# Fitting a minibinder to single-stranded DNA-binding protein

This site on single-stranded DNA-binding protein poses a mixed chemical problem. Its strands and loops display aromatic and aliphatic side chains among arginines, lysines and acidic residues, so a binder must cover nonpolar surface while leaving each charge a partner or access to water. Our minibinder has 65 residues, arranged as two helices joined by a loop. All structures and binding outcomes here come from a model, and none is measured.

Target sequence: MSGSVNKVILVGNLGKDPEVRRGQSGAKIVSFSLATSDTWNDRVSGERRERTEWHRIVIFNDRLADLAESFLRKGRKVYLEGALQTRKWTGQDGTENYTTEVIVDRFRGELVLLDSRPEGETQF

Starting binder: GEEEERAWREAFRRFYDEYFDEYFGELLRRFPAAADFGNFTPETERAWSAFFDAMVDWHDDFFAQ

Predicted structure:
Amino acid sequence: MSGSVNKVILVGNLGKDPEVRRGQSGAKIVSFSLATSDTWNDRVSGERRERTEWHRIVIFNDRLADLAESFLRKGRKVYLEGALQTRKWTGQDGTENYTTEVIVDRFRGELVLLDSRPEGETQF
Amino acid sequence: GEEEERAWREAFRRFYDEYFDEYFGELLRRFPAAADFGNFTPETERAWSAFFDAMVDWHDDFFAQ
């Protein structure tokens, strides 16, 4: 009926080098974890506080998977656009839980390397 | 086109719903903290890698038809 939007924008740093796979079709698919952090000062104590959220990213877009394989490494900073995919699962005690990934699908998405000039590497 | 794009997203959603419990479910039922993607234990990484491999297989099958 009416349209909707499922778009996520993240700027963060990779937790590990990307995992890269090639299917028998030759399609390249890439996965990695991305950390985003908030920092603030505690209102009472004045202490610096930090909270980090981790996101699992999967890239099915061929061009962006190529960019990721070529230029992303642990610690690199990226901008990306993808979509949320959430799965409900049931724990041993019957508790319902949710897990969410960020999917850069085959037809859409963005990936921009924000920290692109380590010595000796090609810049985009 | 638009029809291919919609078909891909819908097929992926169905794959994701169908296979998540097989590869993550046992781990997450026993260790709910493994859903924290910053948790890089061997168990968490193995489960994720297996699920990722299943995604690759699904992607191949989608385009083999």

Each round mutates the reference, meaning the best binder so far, and is judged against it.

## The connecting loop

Round 1 changes F to P at position 37, and predicted affinity rises. The phenylalanine lies against target R56, T99 and E101. Proline keeps R56, meets target W54 and H55, and forms a backbone hydrogen bond with target S33. Its compact ring restricts the backbone, which may shape the loop to fit these strands. P37 joins the reference.

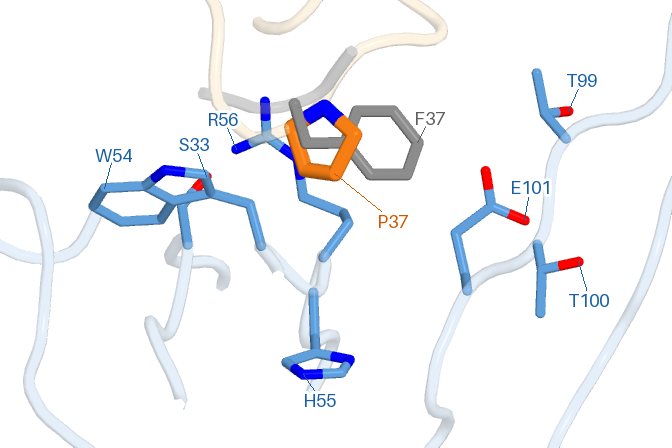
F to P at position 37, with the old side chain gray, the new one orange and target residues, including S33, W54 and R56, blue. These views use one predicted model apiece and draw its polar contacts as dashes; some don't hold up in repeat predictions, and the text doesn't count them.

In round 2, P to V at position 37 weakens the modelled interaction. Valine still reaches target W54 and R56 but loses H55 and the bond to S33. A small nonpolar side chain is apparently not enough, which suggests that proline's geometry matters.

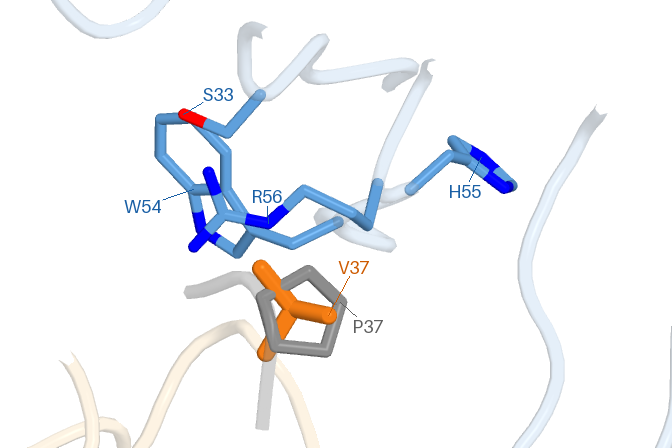
P to V at position 37, beside target S33, W54, H55 and R56.

Round 3 combines A to L at position 35 with D to R at position 61, and predicted affinity falls. In the loop, leucine rests on target T99, which alanine only grazes. Position 61, in helix 2, has no lasting target contact either way. Elsewhere, binder R29 loses target G91 and Q92. Neither mutation can be blamed individually.

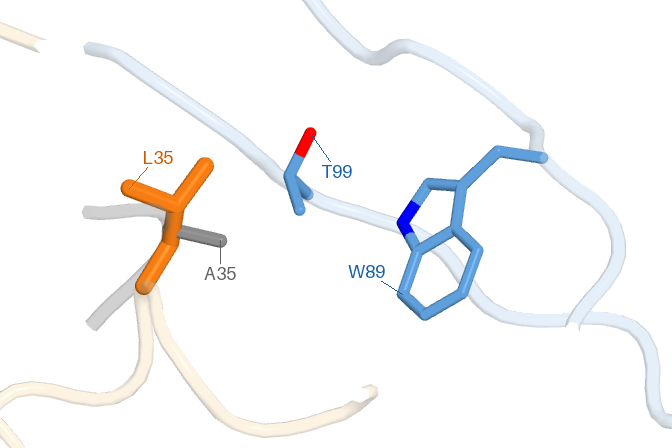
A to L at position 35, near target W89 and T99.

## Helix 1 and the neighbouring loop

With D to N at position 17 in round 4, predicted affinity is essentially unchanged. The aspartate only brushes target R87, and asparagine has no steady partner, so the charge seems to contribute little in this reference. D17 stays.

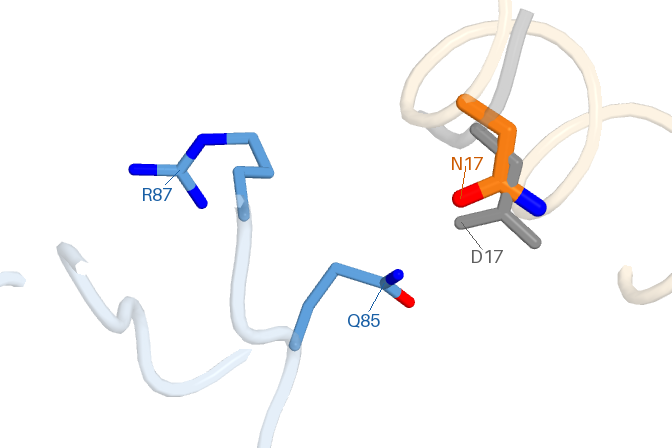
D to N at position 17, with target Q85 and R87.

Round 5 pairs F to L at position 20 with G to T at position 38. The modelled interaction gets weaker. Leucine keeps target R87 and adds K88, while threonine settles against target W54. Binder P37, however, loses both W54 and its bond to target S33. Replacing glycine may distort the loop, but the two mutations are not tested separately.

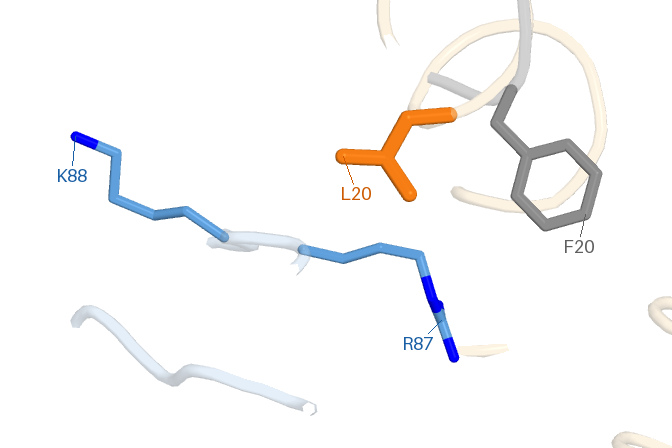
F to L at position 20, beside target R87 and K88.

Round 6 tries A to Y at position 35, and the modelled interaction holds about level. Tyrosine reaches further than alanine, contacting target T99 and hydrogen bonding to target E101, while binder P37 loses its bond to target S33. The gains and losses may cancel, and the reference keeps A35.

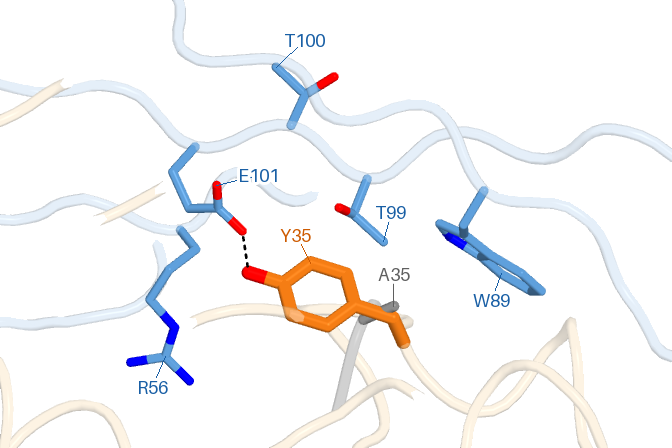
A to Y at position 35, with target residues including W89, T99 and E101.

In round 7, L to A at position 28 makes predicted affinity fall. Both residues touch target W89, but a methyl group presumably covers less of the indole than leucine does. Contacts in the binder's loop also rearrange.

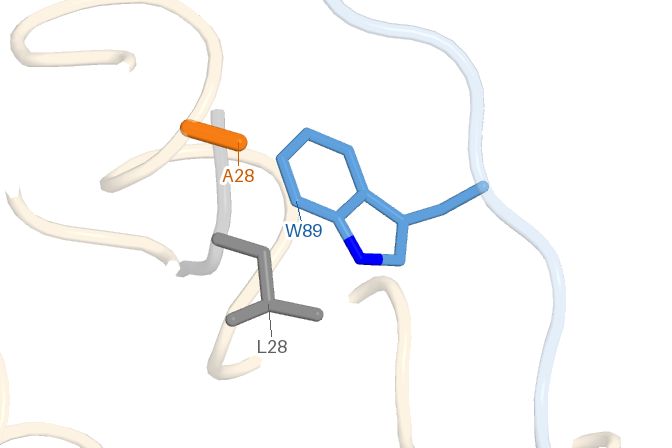
L to A at position 28 beside target W89, with the old binder laid onto the new pose.

Round 8 puts P to W at position 37, and the modelled interaction gets much weaker. The variant cannot be placed reliably on the target, so there are no new contacts to interpret. Plausibly, the bulky indole does not fit where proline nestles against target W54, H55 and R56.

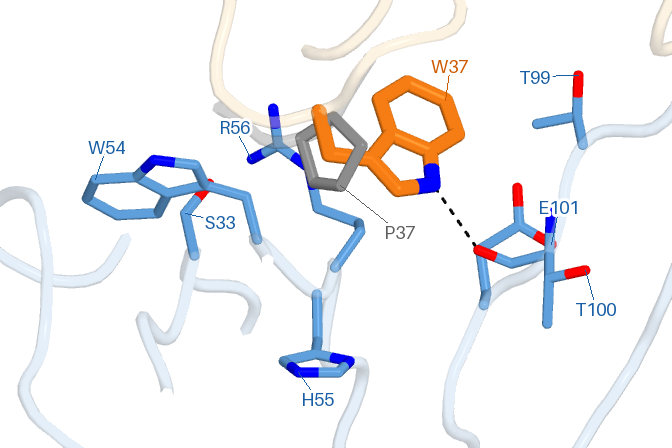
P to W at position 37, with target residues including W54, H55 and R56.

Round 9 changes F to W at position 24, and the modelled interaction gets stronger. Phenylalanine makes no consistent target contact, and tryptophan only skims target T99 and E101. The larger ring may fill space at the interface, though such light contacts do not explain the gain. W24 is carried forward.

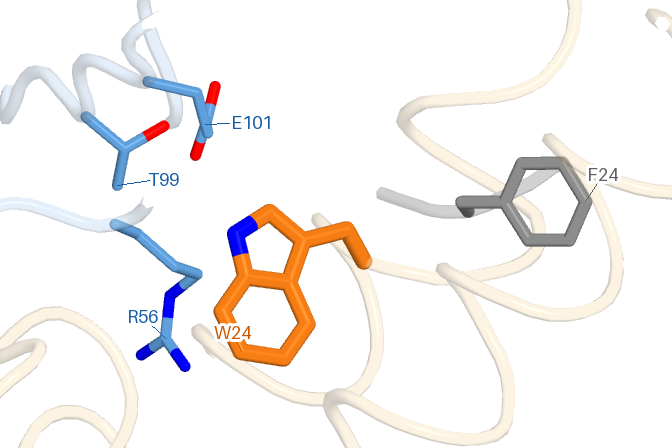
F to W at position 24, near target R56, T99 and E101.

## Around target F60

In round 10, W to E at position 58 makes predicted affinity fall steeply. This helix 2 tryptophan leans on target F60, whereas glutamate finds no steady partner. Binder F20 and P32 also lose target W89. A carboxylate is a poor substitute beside an aromatic ring, and the distant losses suggest that the whole binder shifts.

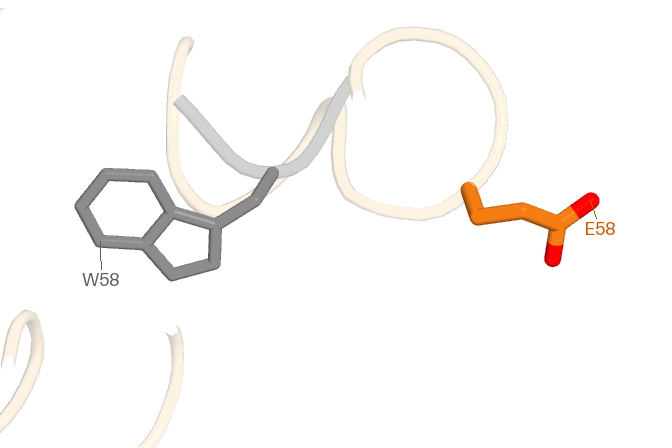
W to E at position 58, with the old binder laid onto the new pose and no target residue close enough to draw.

Round 11 combines W to F at position 8 with L to A at position 28. The modelled interaction becomes far weaker. The smaller ring retains target F60, D105 and F107 but loses R106, and alanine still touches target W89. The alanine mutation is already unfavorable alone in round 7. Shrinking W8 may add to the cost, but its share is not isolated.

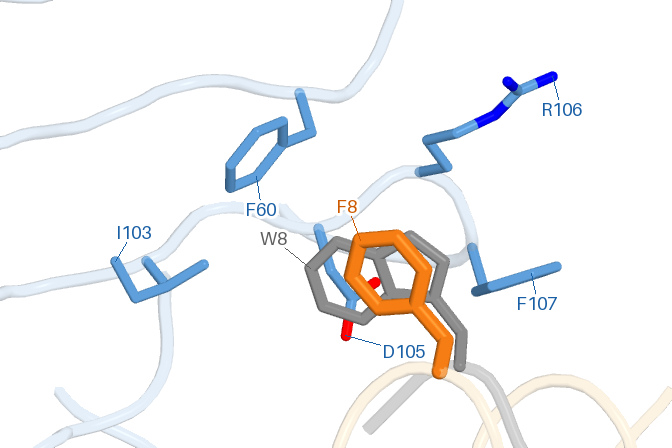
W to F at position 8, among target F60, I103, D105, R106 and F107.

## Along helix 2

Round 12 changes D to Y at position 60, and predicted affinity falls sharply. Aspartate sits against the target loop from G23 to S25, hydrogen bonding to the backbone of Q24 and S25 and to the S25 side chain. The model gives no trustworthy arrangement for the variant. Tyrosine probably cannot reproduce that compact network of bonds.

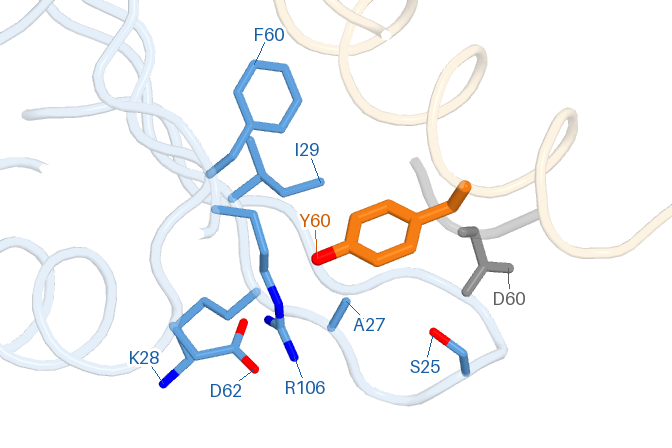
D to Y at position 60, with the variant laid onto the earlier design's pose near target S25, A27 and I29.

Round 13 brings R to G at position 29 together with F to M at position 52, and predicted affinity rises. In helix 1, glycine trades arginine's packing against target G91 and Q92 for glancing contacts. Methionine keeps target E19, R21, I29 and S31 while releasing V30 and V58. Binder S49 switches its hydrogen bond from target E19 to R21, and binder W24 now meets target R56. A flexible methionine may let the helix settle differently, but the credit belongs to the pair, and both enter the reference.

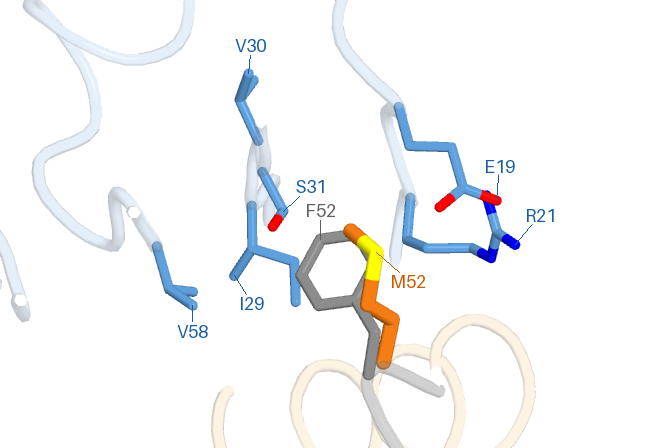
F to M at position 52, with target residues including E19, R21, I29 and S31.

In round 14, E to Q at position 45 leaves predicted affinity about where it is. The salt bridge to target K16 gives way to faint contact with K16 and E19. This ion pair seems dispensable, perhaps because water competes for both charges. The reference retains E45.

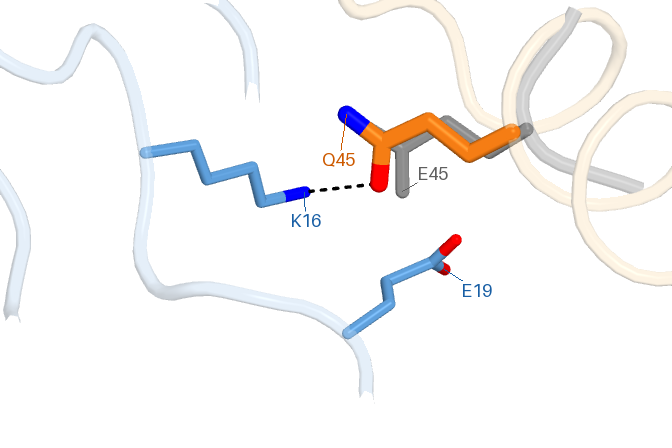
E to Q at position 45, beside target K16 and E19.

## The arginines of helix 1

Round 15 tries R to S at position 13, and the modelled interaction gets weaker. Arginine only grazes target Q85, and serine has no stable contact, so direct contacts explain little. The effect may be indirect, since binder F12 loses Q85 and binder V56 loses target A27.

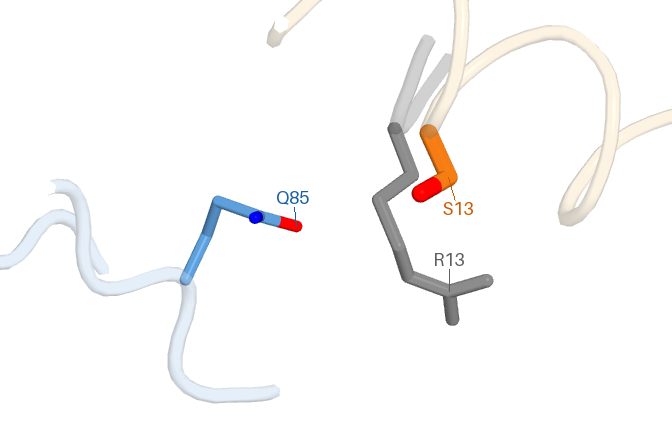
R to S at position 13, near target Q85.

With R to K at position 9 in round 16, predicted affinity falls. Arginine forms a salt bridge with target D105 while lying near the positive target R108. Lysine loses the bridge but stays near R108, so it likely keeps the repulsion without the compensating attraction.

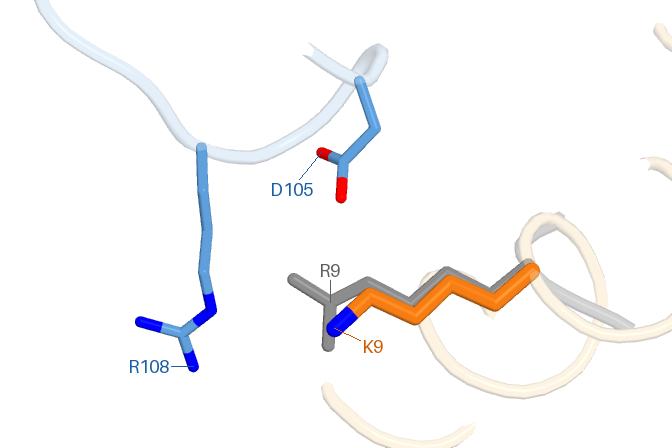
R to K at position 9, with target D105 and R108.

## The whole interface

The best design is the reference from round 13, carrying W24, G29, P37 and M52. Its modelled interaction is far stronger than that of the starting binder, and its interface is predicted with confidence.

Final binder: GEEEERAWREAFRRFYDEYFDEYWGELLGRFPAAADPGNFTPETERAWSAFMDAMVDWHDDFFAQ

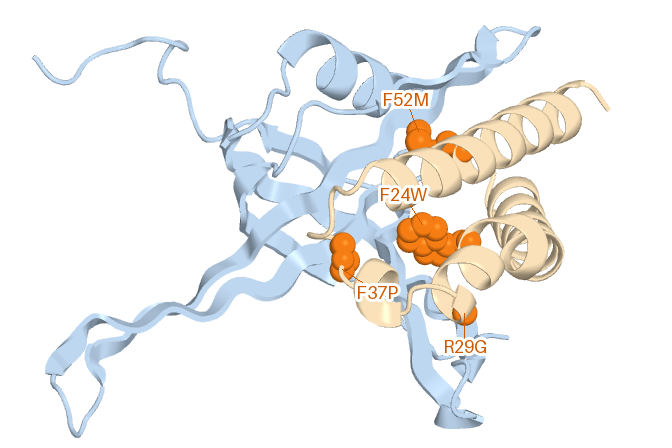
The final complex, with the target pale blue, the binder pale orange and side chains that differ from the start as orange spheres.

The predictions favor generous nonpolar cover for the target's aromatic residues. Binder W8, F12 and W58 surround target F60, while binder F20, L28 and P32 cover target W89. Proline is the preferred residue of those tried at position 37, tryptophan outperforms phenylalanine at 24, and G29 with M52 is favored as a pair.

Among polar contacts, the predictions favor a small hydrogen bond acceptor, aspartate, at binder position 60 and arginine at 9 to reach target D105. They also prefer arginine to serine at 13, for less clear reasons, while the acids at 17 and 45 each tolerate an amide. They argue against bulky rings at 37 or 60, an acid at 58 and a shortened side chain at 28.